# Design review: a nanobody against ribosomal protein bS6

The nanobody covers a face of β-strands, along with adjoining loops, on small ribosomal subunit protein bS6 from Eubacteriales. This surface mixes aliphatic and aromatic side chains with polar and charged ones.

Target sequence: MRSYETLFVLKPDLDEETTVAAVDKIAELIQQVKGTVEQVSRWGKKRLAYEIQDFREGYYTLILFQGLPETVKELDRVMRLSDGVLRHTIVRRDAD

Starting nanobody: QVQLQESGGGLVQAGDSLRLSCAASGRTISSLAMGWFRQAPGKEREFVAASGRRTYYADSVKGRFTISRNNAKNTVYLQMNSLKPEDTAVYYCVASDKFVAIALSYADLVDYWGQGTQVTVSS

Predicted structure:
């Protein structure tokens, strides 16, 4: 198990309930593929530095989690295929 | 409010090294994610390096560039080794109130920008 961080951007045109559900589905996916969610930080809507898919804003969420290489591989795959995810980044946290 | 002032830019030849400095004022850098972006002519601003709880580098600079801090001087550095013509750009010191280095990989999440310092690498 290693520590990871993922920062992802959701489409801004979802209502609050739908946005919460989308974040929860990503957190559930991590757990389904042998991960453990440590923290979810909802940073909210922010203006994008450049337009993505005709959107000028996005909903930013940070998740801290532990997982295996297959956890990260599947999370990356699902987020790339998810229509509601405009952008995502996953990084491994090495030992301090 | 945080002000960032870059220095150390200049004209160098390919293969040379250069060290950029960024002096911060208004807050201590110990409470900020600090980093660097660059912008080549006609291109968008591009992430270079970030320092927070850990360091994070763009793939194009890994192994050549090193970000470091001196908290006592409230200063962040970018050591640039093995410079290439494609490293030519205006280099911006950046900071974010989100004390998480991954945030600086997104220009949207940069809270403070410096004025920039020009680095030119000739072949």
């Amino acid at each position: 198990m290693r520590s990871y961080e993922t920062l992802f951007v959701l489409k801004p045109d979802l209502d609050e309930e739908t946005t919460v559900a989308a974040v929860d589905k990503i957190a559930e996916l991590i757990q389904q593929v042998k991960g453990t969610v440590e923290q979810v930080s909802r940073w909210g809507k922010k203006r994008l530095a450049y337009e993505i898919q005709d959107f000028r804003e996005g909903y930013y969420t940070l998740i801290l989690f532990q997982g295996l290489p297959e956890t990260v591989k599947e999370l990356d795959r699902v987020m790339r295929l998810s229509d509601g995810v405009l952008r995502h980044t996953i990084v491994r946290r090495d030992a301090d | 409010q945080v002000q960032l002032q870059e220095s150390g830019g200049g004209l160098v030849q390919a293969g040379d090294s250069l060290r950029l400095s960024c002096a911060a004022s208004g807050r201590t850098i110990s409470s900020l994610a600090m980093g660097w972006f660059r912008q080549a002519p006609g291109k968008e601003r591009e992430f270079v390096a970030a320092s927070g709880r850990r360091t994070y580098y763009a793939d194009s600079v890994k192994g050549r560039f090193t970000i470091s801090r001196n908290n006592a001087k409230n200063t962040v550095y970018l050591q640039m080794n093995s410079l290439k013509p494609e490293d030519t750009a205006v280099y911006y010191c950046v900071a974010s109130d989100k004390f998480v280095a991954i945030a600086l990989s997104y220009a949207d999440l940069v809270d403070y920008w410096g004025q920039g310092t020009q680095v030119t690498v000739s072949s």

Numbering runs sequentially along each chain, with no antibody scheme. The binder's CDR3 lies across target Leu7, Trp43, Tyr60 and Thr89, while CDR2 meets target Val91 to Arg93. All structures and outcomes here come from computational prediction, not measurement. Each candidate is built on and compared with the template, the best design so far.

## 1. Arg53Trp + Asp108Leu

Binder Arg53, in CDR2, sits near the like-charged target Arg93. Asp108, in CDR3, touches target Leu48 and hydrogen-bonds to Tyr60 and the Ala49 backbone. Predicted binding is reduced, and no reliable pose emerges. Leucine cannot make those hydrogen bonds, though either substitution may be responsible.

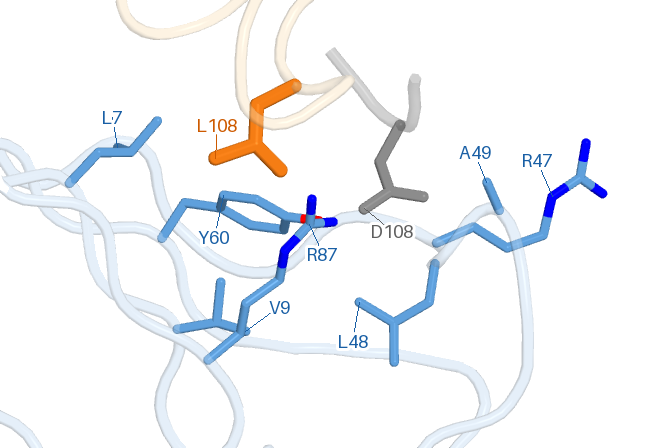
Asp108Leu is overlaid on the earlier pose, with the old side chain gray, the new one orange, and target residues including Leu48, Ala49 and Tyr60 blue. The close-ups each come from a single predicted structure, whose polar contacts are dashed; the text follows the consensus of the predictions, so the two can differ.

## 2. Arg54Leu + Ile102Tyr

In CDR2, Arg54 touches target Arg93 and hydrogen-bonds to the Arg92 backbone. In CDR3, Ile102 rests on target Glu5, Leu7, Thr89 and Val91. This candidate is expected to be a weaker binder. Its placement is uncertain, but tyrosine may fit poorly where isoleucine sat.

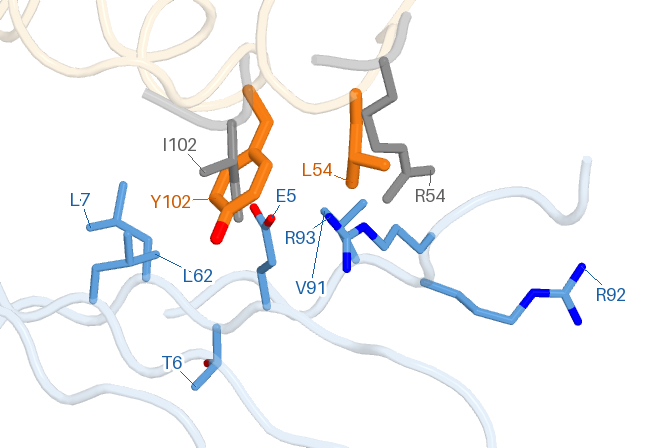
Arg54Leu + Ile102Tyr is shown with target Glu5, Leu7, Val91 and Arg93.

## 3. Asp108Phe

An aromatic ring replaces the binder carboxylate that bonds to target Ala49 and Tyr60. The candidate scores below the template and has no dependable pose, suggesting that this site prefers a hydrogen-bond acceptor.

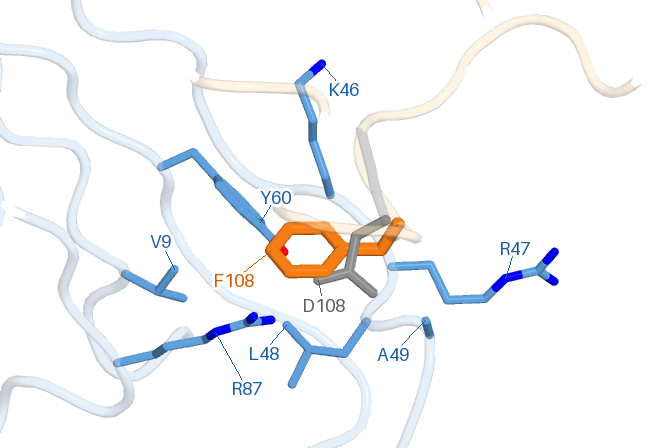
Asp108Phe is overlaid on the earlier pose beside target Leu48, Ala49 and Tyr60.

## 4. Ala107Leu + Asp108Glu

Binder Ala107 only grazes target Ala49, next to Asp108 and its two hydrogen bonds. Lengthening both side chains is expected to enhance affinity, and the pair enters the template.

Leu107 now packs against Ala49. Glu108 keeps the Tyr60 bond but lacks the backbone one, and binder Tyr106 loses contact with target Val9. Added nonpolar contact with the acid preserved may explain the gain.

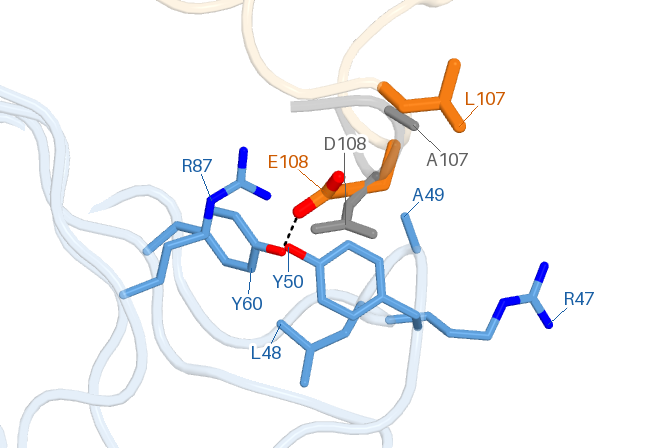
Ala107Leu + Asp108Glu appears with target Leu48, Ala49 and Tyr60.

## 5. Tyr106Trp

Tyr106, in CDR3, lies against target Leu7, Tyr60, Arg87 and Thr89, hydrogen-bonding to Thr89 and the Leu7 backbone. With tryptophan, predicted binding is weaker.

The larger ring also reaches target Phe8, Val9 and His88 but makes neither bond. Binder Leu107 and Leu109 lose their contacts with target Ala49 and Trp43, respectively. The wider reach apparently does not repay these losses.

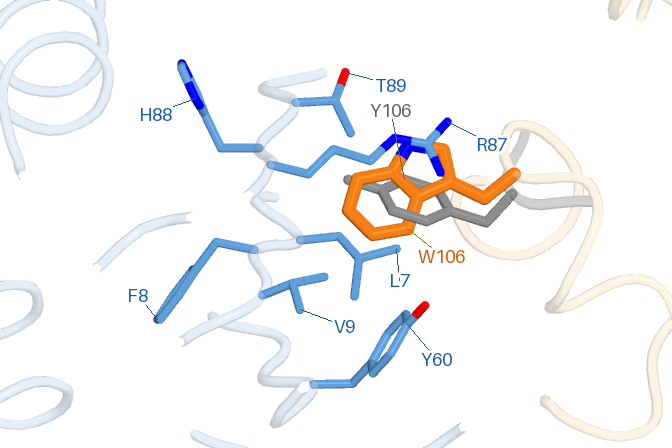
Tyr106Trp is drawn among target Leu7, Phe8, Val9, Tyr60 and Thr89.

## 6. Ala103Val + Tyr106Leu

Ala103, in CDR3, brushes target Leu7 and Trp43, while Tyr106 bonds to Leu7 and Thr89. Predicted binding is greatly reduced, with no trustworthy pose. Losing the ring and its hydroxyl is a plausible cause, although valine may contribute.

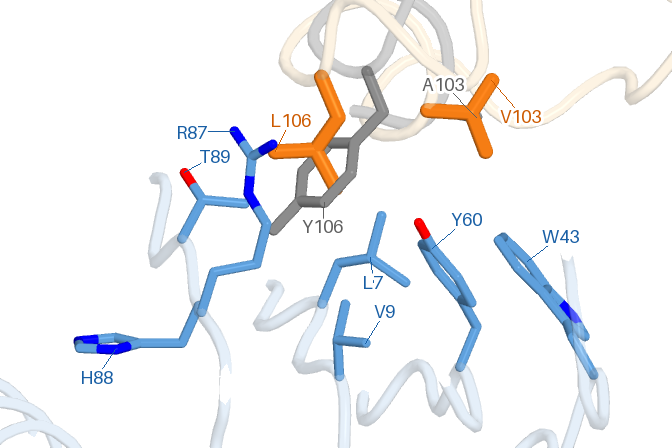
Ala103Val + Tyr106Leu is shown near target Leu7, Trp43 and Thr89.

## 7. Tyr56Phe + Leu109Val

Tyr56, in CDR2, touches target Val91, and Leu109, in CDR3, spans target Trp43, Lys46 and Tyr60. The pair is expected to reduce affinity. Phe56 still meets Val91, but Val109 reaches only Trp43, so the shorter side chain is a possible cause.

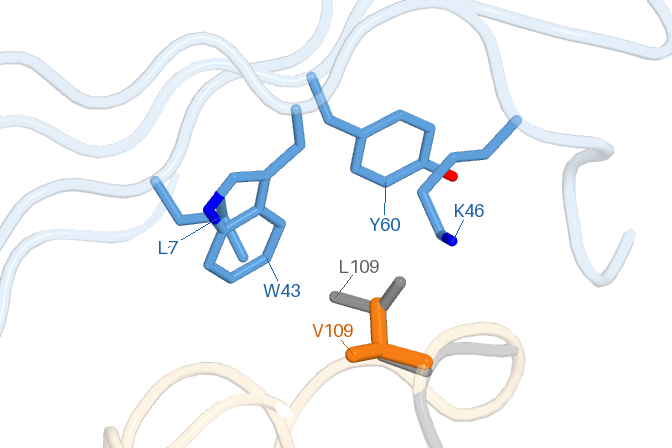
Leu109Val appears with target Trp43, Lys46 and Tyr60.

## 8. Arg54Phe + Val100Thr

Binder Arg54 lies against target Arg93, pairing two positive charges, and Val100, in CDR3, touches target Leu62. Predicted binding is improved, making this the new template.

Phe54 covers target Ser3, Tyr4, Glu5 and Arg93, while Thr100 hydrogen-bonds to Glu5 and touches Trp43. Binder Arg53 leaves Arg93, forms a salt bridge with Glu5 and meets target Leu64. Less repulsion and new polar pairing probably both help, though the substitutions cannot be credited separately.

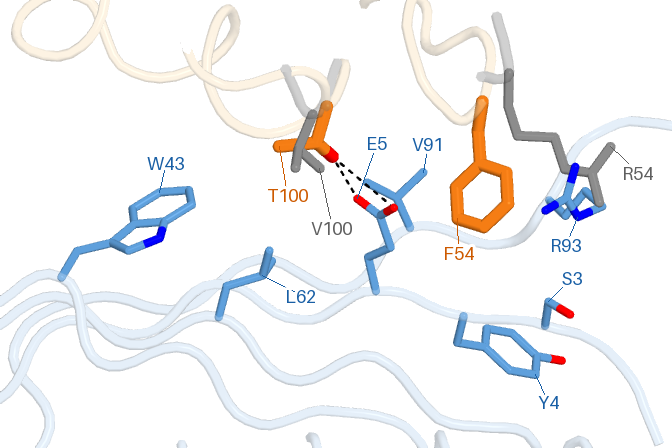
Arg54Phe + Val100Thr is drawn with target Ser3, Tyr4, Glu5, Trp43 and Arg93.

## 9. Tyr106Arg

A flexible cation replaces the binder ring that sits among target Leu7, Tyr60, Arg87 and Thr89. The candidate scores far below the template. No pose is reliable, but a positive charge probably suits neither the nonpolar Leu7 nor the like-charged Arg87.

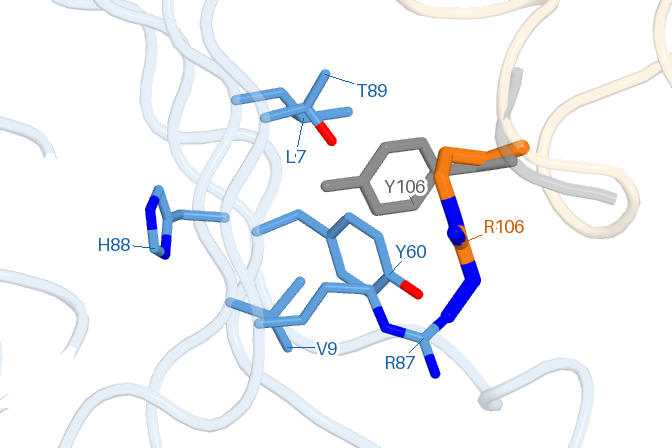
Tyr106Arg is shown beside target Leu7, Tyr60 and Arg87.

## 10. Tyr106Pro

Proline takes the place of the same tyrosine, with its bonds to target Leu7 and Thr89. Predicted binding is much weaker, and the arrangement of the complex is unresolved. Proline lacks tyrosine's reach and may also distort CDR3.

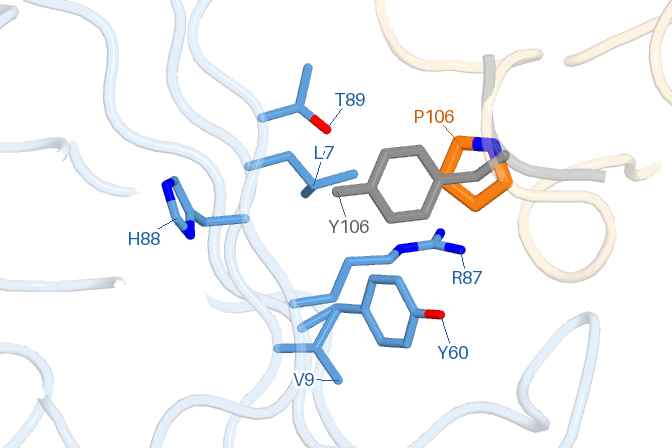
Tyr106Pro appears with target Leu7, Tyr60 and Thr89.

## 11. Ile102Arg + Tyr106Trp

Binder Ile102 contacts target Glu5, Thr6, Leu7, Thr89 and Val91, sharing Leu7 and Thr89 with Tyr106. This candidate is expected to be a far weaker binder.

Arg102 retains only Val91, Trp106 again makes no hydrogen bonds, and binder Arg53 returns toward target Arg93. A new salt bridge from binder Glu108 to target Arg87 apparently cannot offset these changes.

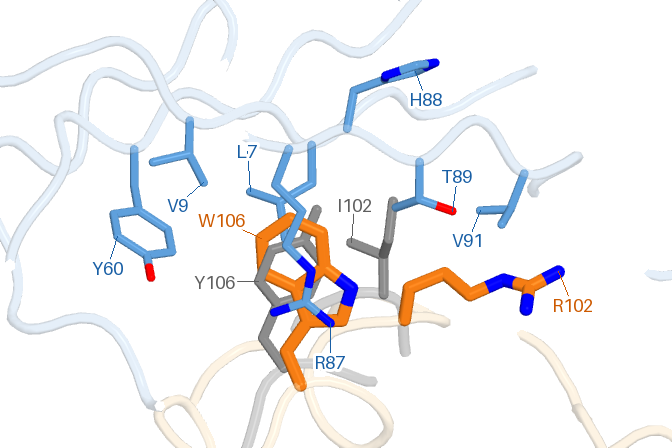
Ile102Arg + Tyr106Trp is drawn with target Leu7, Arg87, Thr89 and Val91.

## 12. Phe54Arg + Ile102Gln

Binder Phe54, lying over target Ser3 to Glu5 and Arg93, reverts to arginine, while Ile102, on Leu7 and Val91, becomes polar. Predicted binding is sharply reduced, leaving no credible pose. Renewed repulsion and poorer nonpolar packing could both contribute.

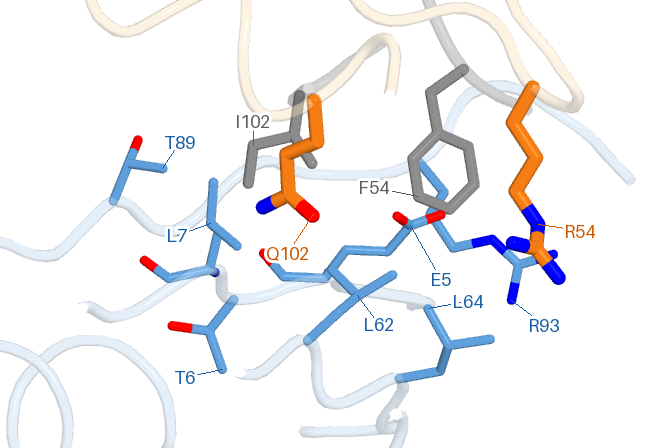
Phe54Arg + Ile102Gln is shown with target Glu5, Leu7, Thr89 and Arg93.

## 13. Tyr106Glu

An acid replaces the binder ring beside target Leu7, Tyr60 and Arg87. The substitution is expected to reduce affinity greatly. The pose is uncertain, but any attraction to Arg87 seems a poor trade for aromatic packing.

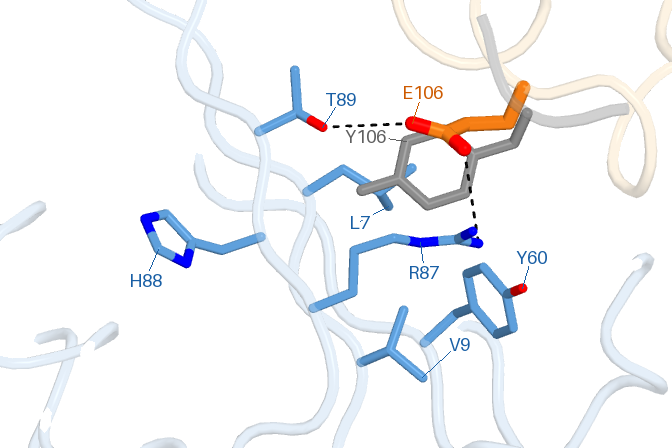
Tyr106Glu appears among target Leu7, Tyr60 and Arg87.

## 14. Phe54Tyr + Thr100Asn

Both binder residues meet target Glu5, Phe54 through packing and Thr100 through a hydrogen bond. Predicted binding is essentially unchanged, so the template stays.

Tyr54 and Asn100 each hydrogen-bond to Glu5, while binder Arg53 loses its salt bridge there. One way of satisfying this carboxylate may simply replace another.

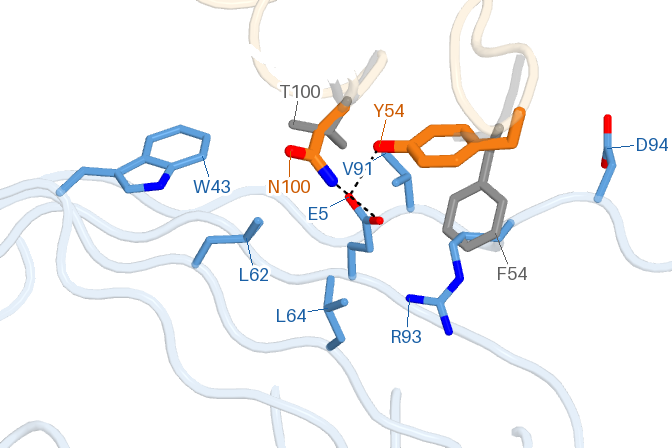
Phe54Tyr + Thr100Asn is drawn with target Glu5, Leu62, Val91 and Arg93.

## 15. Tyr56Trp + Ala103Pro

Binder Tyr56 rests on target Val91, and Ala103 makes slight contact with target Trp43. The candidate scores far below the template and cannot be placed reliably. Extra bulk at 56 or a constrained backbone at 103 could be responsible.

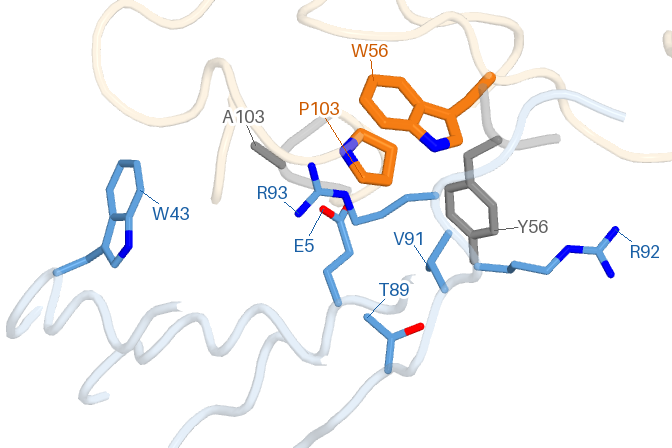
Tyr56Trp + Ala103Pro is shown near target Trp43, Thr89 and Val91.

## 16. Tyr56Met

A flexible thioether replaces the binder ring on target Val91. Predicted binding is much stronger, and Met56 joins the template.

Methionine keeps the Val91 contact. Binder Phe54 now also reaches Val91 and Arg53 packs against target Glu5, while Tyr106 loses its bond to the Leu7 backbone. A slimmer side chain may let CDR2 settle better, but the contacts do not fully explain so large a gain.

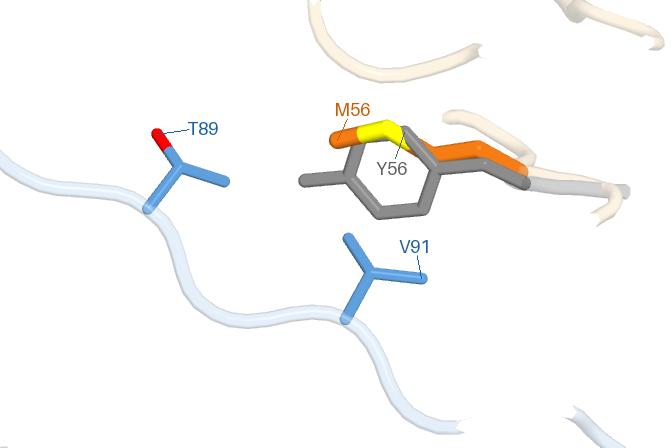
Tyr56Met appears beside target Thr89 and Val91.

## 17. Ser105Gln + Tyr106Phe

In CDR3, the Ser105 backbone hydrogen-bonds to target Arg87, and Tyr106 bonds to target Thr89. The pair is expected to give a much weaker binder.

Phe106 keeps tyrosine's packing partners, but both bonds disappear, and Gln105 only skims the target. This suggests that the polar contacts matter, without showing which matters more.

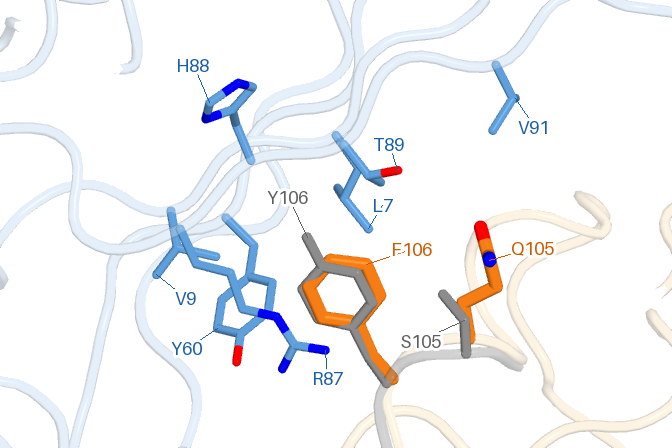
Ser105Gln + Tyr106Phe is drawn with target Leu7, Tyr60, Arg87 and Thr89.

## The best design and what the target favors

Candidate 16 is the best overall, with predicted binding far stronger than at the start. It carries Arg54Phe + Tyr56Met + Val100Thr + Ala107Leu + Asp108Glu.

Final sequence: QVQLQESGGGLVQAGDSLRLSCAASGRTISSLAMGWFRQAPGKEREFVAASGRFTMYADSVKGRFTISRNNAKNTVYLQMNSLKPEDTAVYYCVASDKFTAIALSYLELVDYWGQGTQVTVSS

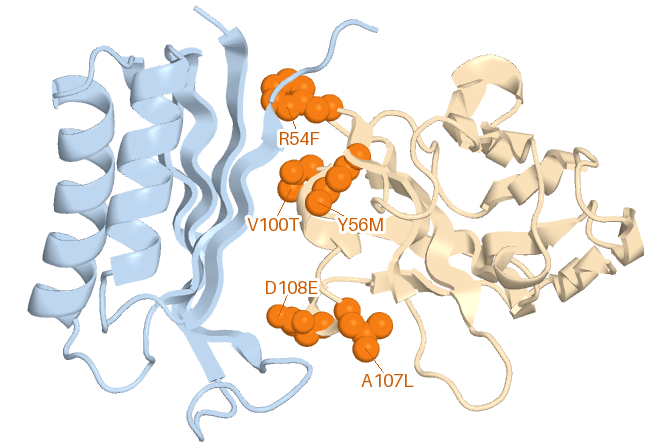
The whole final complex shows the target in pale blue and the binder in pale orange, with side chains changed from the start as orange spheres.

The predictions favor a CDR3 core of Ile102 and Tyr106 over target Leu7 and Thr89. Tyrosine supplies both a ring and a hydroxyl, and every candidate replacing it scores lower. The same trend holds for Ile102, though it is only changed in pairs. Around target Ala49 and Tyr60, the favored combination is an acid at binder position 108 between leucines at 107 and 109.

At the other end, the predictions favor methionine at binder position 56 against target Val91. They also favor an uncharged aromatic at 54 together with a small hydrogen-bonding residue at 100, near target Glu5.

They argue against hydrophobic replacements at 108, polar or charged residues at 102, and positive charge beside target Arg93. Shortening 109, enlarging 105 or replacing Ala103 also looks unfavorable, although that evidence comes only from paired substitutions.